# Design review of a minibinder against a Bacteroidales HTH HARE-type domain protein

Target, an HTH HARE-type domain-containing protein from Bacteroidales: MRLEDAMVYVLATAGYGMTTRRIAEVINREKLHVRTDGNPVTDRQVYAAVYRNPQTFVKEGGRILFAM

Starting design, a minibinder of 77 residues: SKEKKRIRKRGKRIVNSLNKSPRRKFLRKLERALAATLAALKSGSEAGKRMSPKQRRRLIAVQKELIRLAREKLASD

Folding the sequences together gives this model.
Amino acid sequence: MRLEDAMVYVLATAGYGMTTRRIAEVINREKLHVRTDGNPVTDRQVYAAVYRNPQTFVKEGGRILFAM
Amino acid sequence: SKEKKRIRKRGKRIVNSLNKSPRRKFLRKLERALAATLAALKSGSEAGKRMSPKQRRRLIAVQKELIRLAREKLASD
Repeated sequence: MRLEDAMVYVLATAGYGMTTRRIAEVINREKLHVRTDGNPVTDRQVYAAVYRNPQTFVKEGGRILFAM
Repeated sequence: SKEKKRIRKRGKRIVNSLNKSPRRKFLRKLERALAATLAALKSGSEAGKRMSPKQRRRLIAVQKELIRLAREKLASD
């Protein structure tokens, strides 16, 4: 699935806010998003996705939460 | 609302991605995990207490829509 959709999956199933690092770990462990170049999802990429999708995600207290 | 439509569009992509074999067991796992987490938040879990009321409502709204979509897909197949 798309990276931003995988992030929604992780946050919704966890039921609490998570760091970008922890979100990336879950995405890679469960292979929710596989990059076309084969490299693992990084915390920087998760953070970039938060930044690109401000209607969906917000960073509060070092954790990513839903903005909507 | 635009927010509800956005959640629905993303939720459909998530559910459709998980409905593909061999990922279908993950669709069932998603529904179970969401139902359990939603019930805990409604009953006043410690995780729910760490969120503002607004953040808690937003999370619950996402969970409810994903549960609905997952159940719909599981029932149709």

The site centred on a target helix carrying Asp5, Val8, Tyr9, Ala12 and Thr13. Around it lay Met1, the Gly15–Tyr16 loop, the strand residues Leu65 and Phe66, and the terminal Met68. The binder met this surface with three helices. Every structure and binding outcome described here was computed rather than measured.

Candidate 1. I7E replaced a binder helix 1 isoleucine that rested on target Met68. Carrying it, the binder was predicted to bind far worse than the starting design. No reliable pose emerged, probably because a carboxylate is a poor partner for a nonpolar methionine.

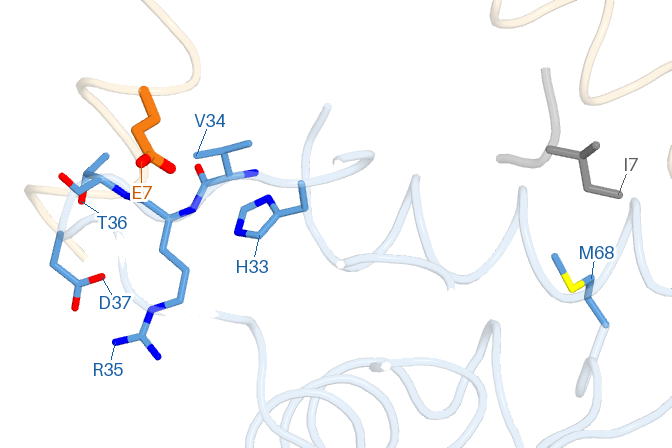
I7E overlaid on the earlier pose, with the old side chain gray, the new one orange and target residues, including Arg35 and Met68, blue. Only one of the repeated predictions is pictured each time, with dashes for its possible hydrogen bonds; some don't hold up in repeat predictions, and the text doesn't count them.

Candidate 2. L59F changed a helix 3 leucine that touched target Gly15 and Phe66. As a result, predicted affinity was gained, and this became the current lead. Phe59 kept both contacts and also reached target Leu11, Tyr16 and Leu65, suggesting that the ring filled this largely hydrophobic patch more fully.

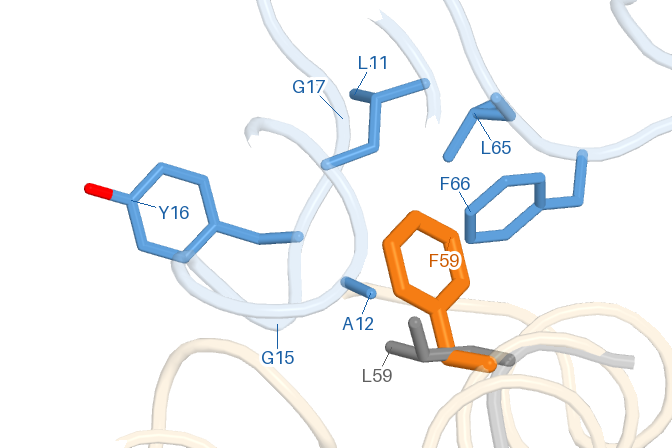
L59F among target Leu11, Gly15, Tyr16, Leu65 and Phe66.

Candidate 3. R10N and Q55V came together. Binder Arg10, in helix 1, had formed a salt bridge with target Asp5 and hydrogen bonds to Asn53 and Thr56; binder Gln55, in helix 3, had met target Leu65 and the Phe66 backbone. In the model, the pair seemed to hurt binding badly. No dependable pose remained, and lost polar contacts at either position could have been responsible.

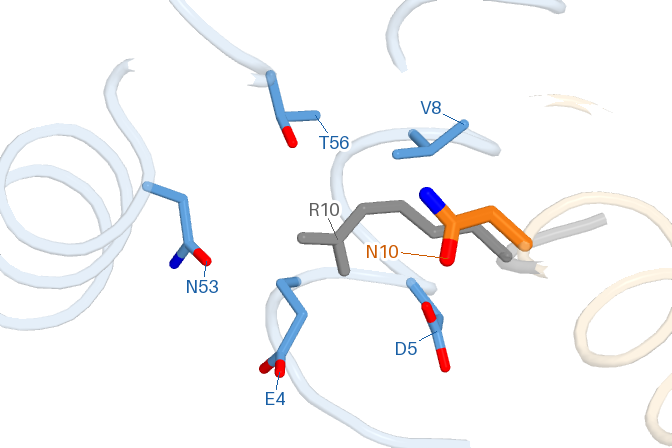
R10N near target Asp5, Asn53 and Thr56.

Candidate 4. T37N altered a helix 2 threonine hydrogen-bonded to the backbone of target Thr13. When it was applied, contact with the target was expected to weaken greatly. Asn37 bonded to the target Ala12 backbone instead, and binder Leu34 and Leu41 lost packing, so the longer side chain may have nudged the helix.

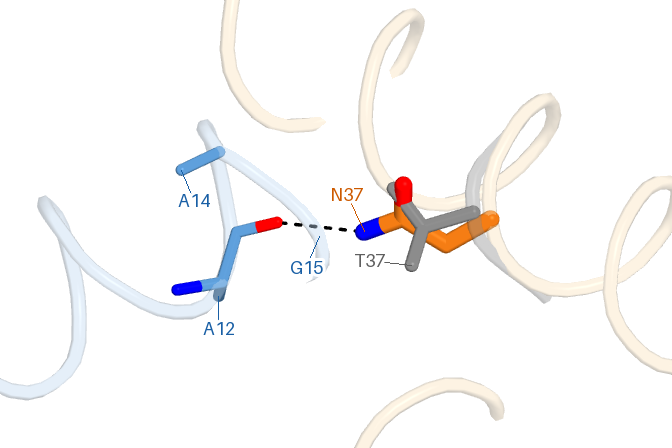
T37N near target Ala12 and Gly15, with the old binder overlaid on the new pose.

Candidate 5. E3N changed a helix 1 residue lying against target Met68, and L34A a helix 2 residue covering target Ala12 and Thr13. Carrying both, the binder was predicted to bind worse than the current lead. Asn3 kept its contact while Ala34 had none that lasted, which pointed to the lost leucine without isolating it.

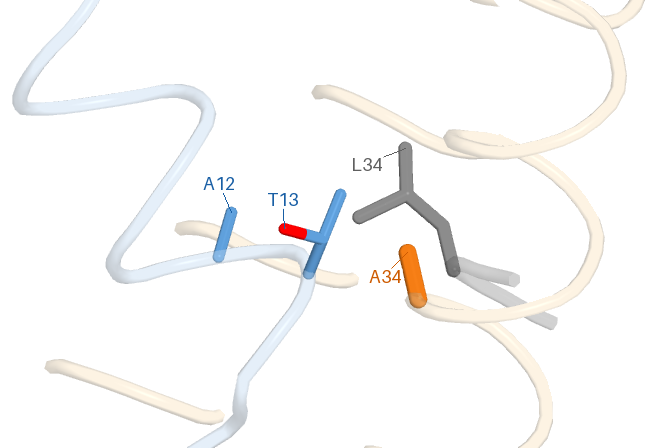
L34A beside target Ala12 and Thr13.

Candidate 6. R23Q in helix 2 and Q63Y in helix 3 replaced residues hydrogen-bonded to the target backbone at Lys31 and Ala12, respectively. As a result, much predicted affinity was lost. The binder could not be placed reliably, perhaps because one or both bonds had anchored it.

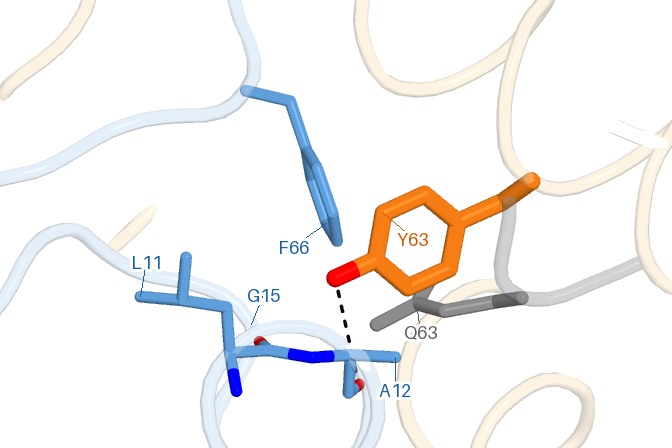
Q63Y near target Leu11, Ala12 and Phe66.

Candidate 7. L34T and F59V replaced the leucine over target Ala12 and Thr13 and the ring in the patch around target Phe66. The pair seemed to hurt modelled binding severely. Thr34 held only Ala12, and Val59 merely grazed Phe66. Both new residues are smaller and beta-branched, so either may have cost packing or helix stability.

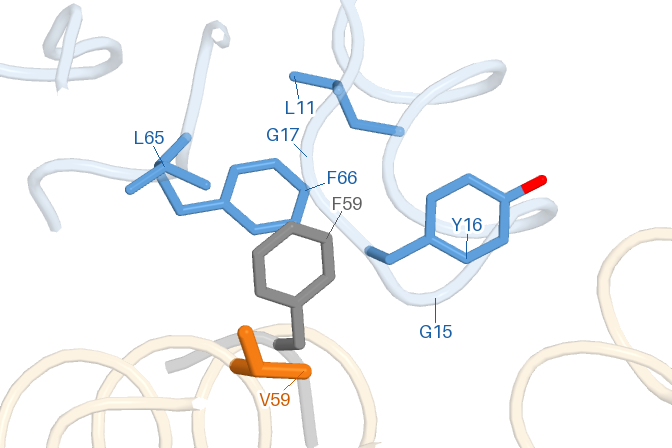
F59V among target Leu11, Tyr16, Leu65 and Phe66.

Candidate 8. S17V changed a serine at the end of helix 1 that touched target Met1. With it applied, binding was expected to weaken sharply. There was no trustworthy pose, so the contacts offered no explanation.

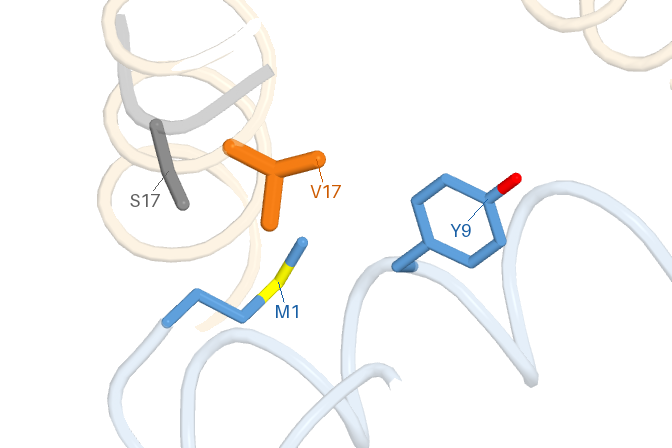
S17V overlaid on the earlier pose, near target Met1 and Tyr9.

Candidate 9. R10I removed the arginine paired with target Asp5, and F59A the ring against target Leu11, Tyr16 and Phe66. Carrying both, the binder was predicted to bind far worse than the current lead. The pose shifted, putting Ile10 on target Val8 and Ala59 on target Met68. Changing two anchoring residues at once may have let the binder slide.

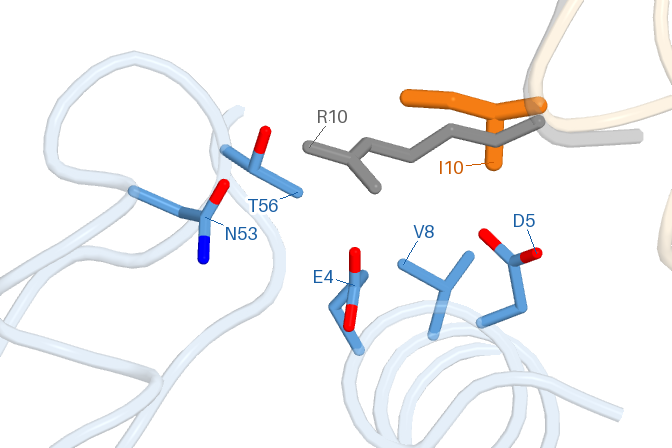
R10I near target Asp5, Val8 and Thr56.

Candidate 10. R6E reversed the charge of a helix 1 arginine that lay against target Gln55 and hydrogen-bonded to it. As a result, predicted affinity fell steeply. Glu6 scarcely reached that glutamine, plausibly because it is shorter and cannot donate a hydrogen bond.

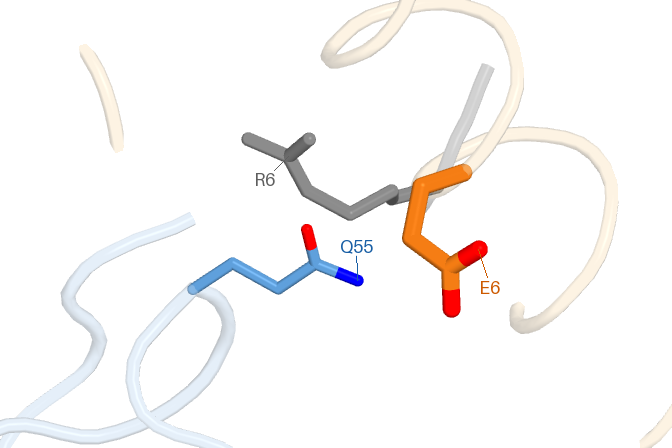
R6E beside target Gln55.

Candidate 11. F59Y added a hydroxyl to the ring contacting target Leu11, Gly15, Tyr16, Leu65 and Phe66. It seemed to hurt binding in the model. Tyr59 kept those contacts and added a hydrogen bond to the Tyr16 backbone, which may not have repaid the cost of stripping water from the hydroxyl.

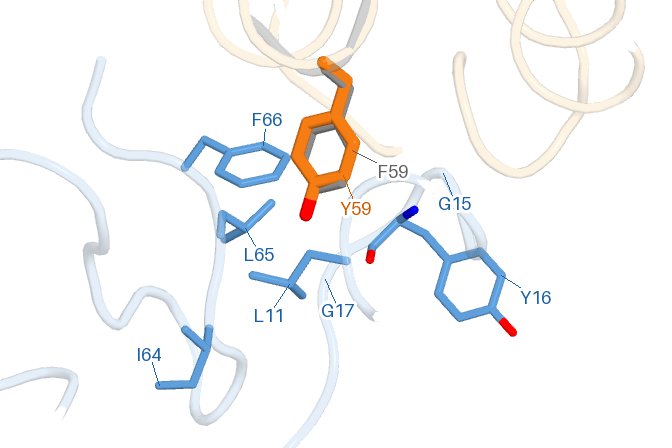
F59Y among target Leu11, Tyr16, Leu65 and Phe66.

Candidate 12. Q55E put a charge on the binder residue that touched target Leu65 and bonded to the Phe66 backbone. When it was applied, contact was expected to weaken greatly. Glu55 made no lasting contact, the pose moved, and binder Arg10 lost its salt bridge. The likely cause was that glutamate lacks glutamine's amide donor.

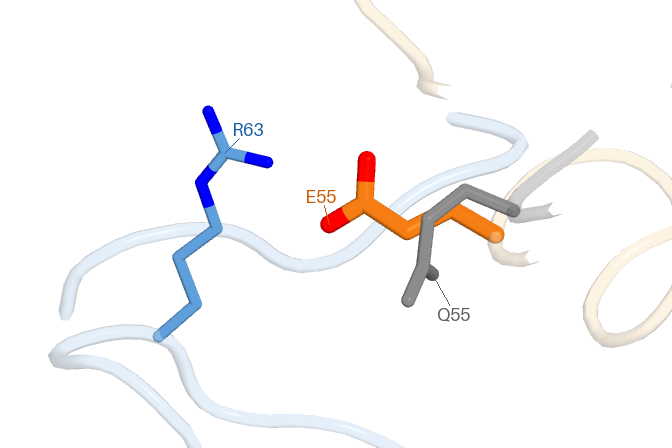
Q55E near target Arg63, with the old binder overlaid on the new pose.

Candidate 13. R23Y replaced the arginine bonded to the backbone of target Lys31. Carrying it, the binder was predicted to bind far worse than the current lead. As in candidate 6, no credible pose was found, suggesting that this lead relied on arginine's reach or charge there.

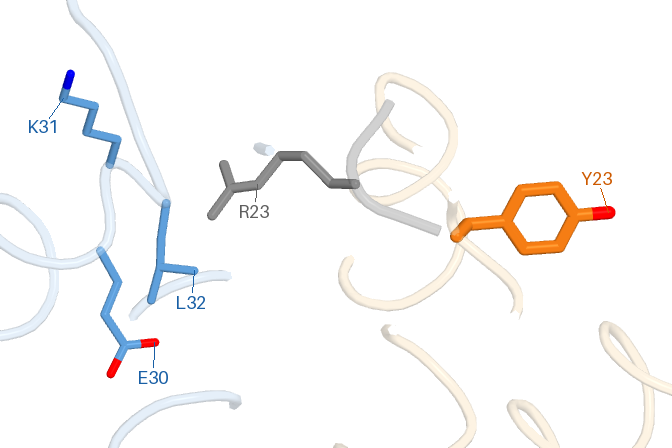
R23Y overlaid on the earlier pose, near target Glu30, Lys31 and Leu32.

Candidate 14. K42A trimmed a helix 2 lysine that had no persistent target contact. As a result, a great deal of predicted affinity was gained, and the current lead now carried L59F and K42A. Ala42 also stayed off the target, but binder Phe26 gained packing against target Tyr9 and Thr13, and binder Lys29 against Thr13, while some other contacts lapsed. The effect was presumably indirect, perhaps through alanine's preference for helices.

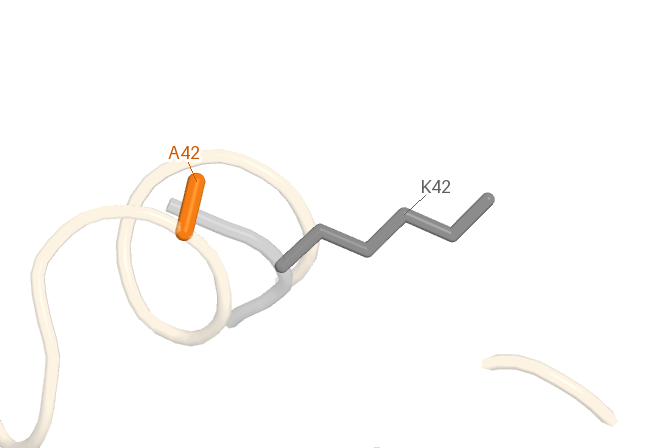
K42A, with the old binder overlaid on the new pose and no target residue near enough to draw.

Candidate 15. I14W enlarged a helix 1 residue seated against target Met1, Asp5 and Val8. With it applied, binding was expected to weaken markedly. Trp14 retained only Val8, probably because the indole was too bulky for that space.

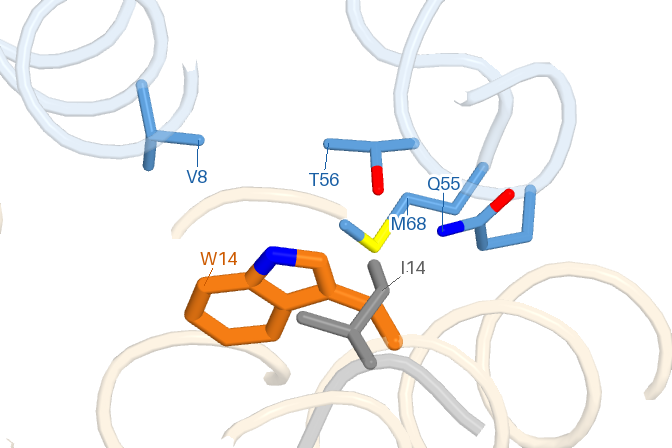
I14W near target Val8, Thr56 and Met68, with the old binder overlaid on the new pose.

Candidate 16. R10I replaced the arginine bonded to target Asp5, Asn53 and Thr56, and T37S a threonine that by now only brushed target Gly15. The pair seemed to help modelled binding, and both joined the current lead. Ile10 lay against target Asp5, Val8 and Met68, binder Arg13 gained a salt bridge to target Glu4, and Ser37 remained marginal. Nonpolar packing may have replaced the polar network, although neither substitution was tested alone. Unlike candidate 9, this design had Phe59 and Ala42, so the value of Ile10 may depend on context.

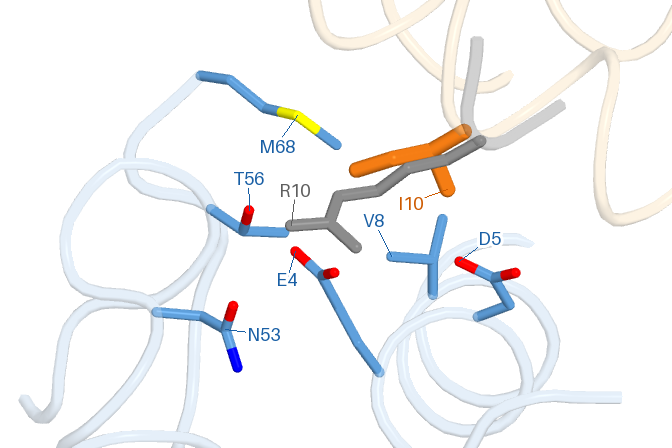
R10I among target Glu4, Asp5, Val8 and Met68.

Candidate 17. I10N replaced the new isoleucine over target Asp5, Val8 and Met68. Carrying it, the binder was predicted to bind far worse than the current lead. No reliable pose survived. Asparagine apparently offered neither isoleucine's nonpolar surface nor arginine's salt bridge, consistent with candidate 3.

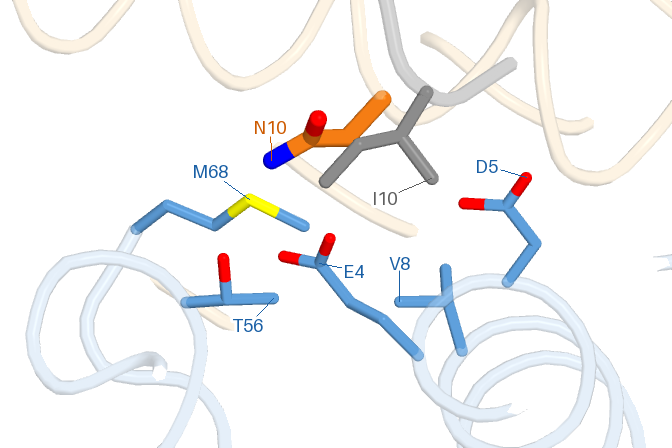
I10N overlaid on the earlier pose, near target Asp5, Val8 and Met68.

Candidate 18. F26E and L30G altered helix 2, where Phe26 had covered target Tyr9 and Thr13, and Leu30 target Ala12 and Thr13. Predicted affinity was neither appreciably gained nor lost, and the lead stood. Glu26 had no stable contact and Gly30 only skimmed Tyr9. Renewed packing by binder Ser17, Leu18 and Leu34 may have compensated.

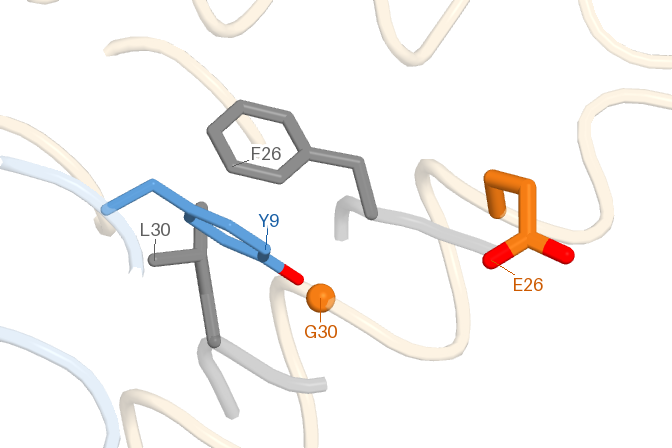
L30G and F26E near target Tyr9, with the old binder overlaid on the new pose.

Candidate 19. K29D changed a helix 2 lysine that touched target Thr13 and paired with Glu30, while F59G removed the ring from the patch around target Phe66. The pair seemed about binding-neutral in the model and was not kept. Asp29 still touched Thr13, Gly59 hardly reached Phe66, and binder Lys25 took over the salt bridge. The contacts did not explain why losing the ring cost so little.

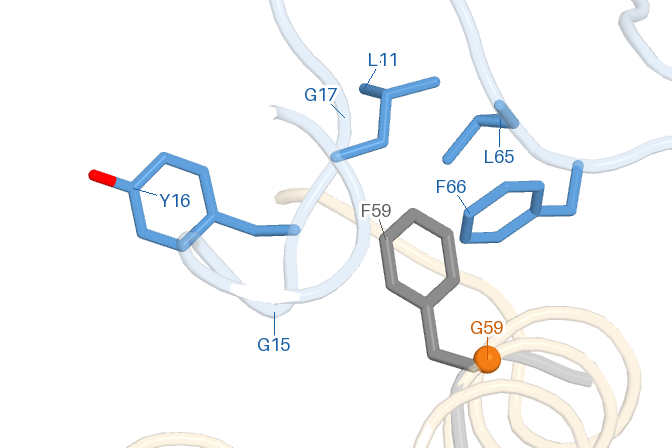
F59G among target Leu11, Tyr16, Leu65 and Phe66.

The best design overall was candidate 16, which carried R10I, T37S, K42A and L59F. It had a confidently modelled interface and was predicted to bind far better than the start.

Final sequence: SKEKKRIRKIGKRIVNSLNKSPRRKFLRKLERALAASLAALASGSEAGKRMSPKQRRRFIAVQKELIRLAREKLASD

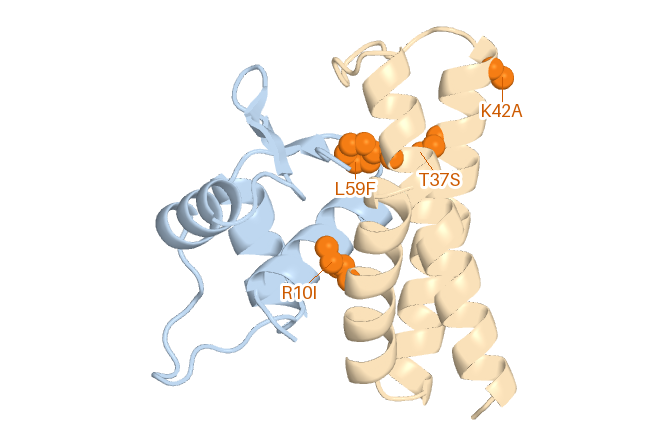
The final complex, with the target pale blue, the binder pale orange and side chains that differ from the start as orange spheres.

For this target, the predictions favored medium-sized nonpolar side chains along binder helix 1, with Ile7, Ile10 and Ile14 covering target Met68, Val8 and Met1. Beside them, binder Arg6 reached target Gln55, and binder Arg13 paired with target Glu4 and Asp5. In helix 3 they favored phenylalanine at 59 over leucine or tyrosine, although glycine was tolerated alongside K29D, and they kept glutamines at 55 and 63 bonded to the target backbone. In helix 2 they favored alanine at 42, away from the interface, and tolerated the joint loss of Phe26 and Leu30. Binder Arg23 appeared worth keeping, although it lay outside the final interface.

The predictions disfavored glutamate at binder positions 6, 7 and 55, asparagine at 10 and 37, tryptophan at 14, valine at 17 and tyrosine at 23.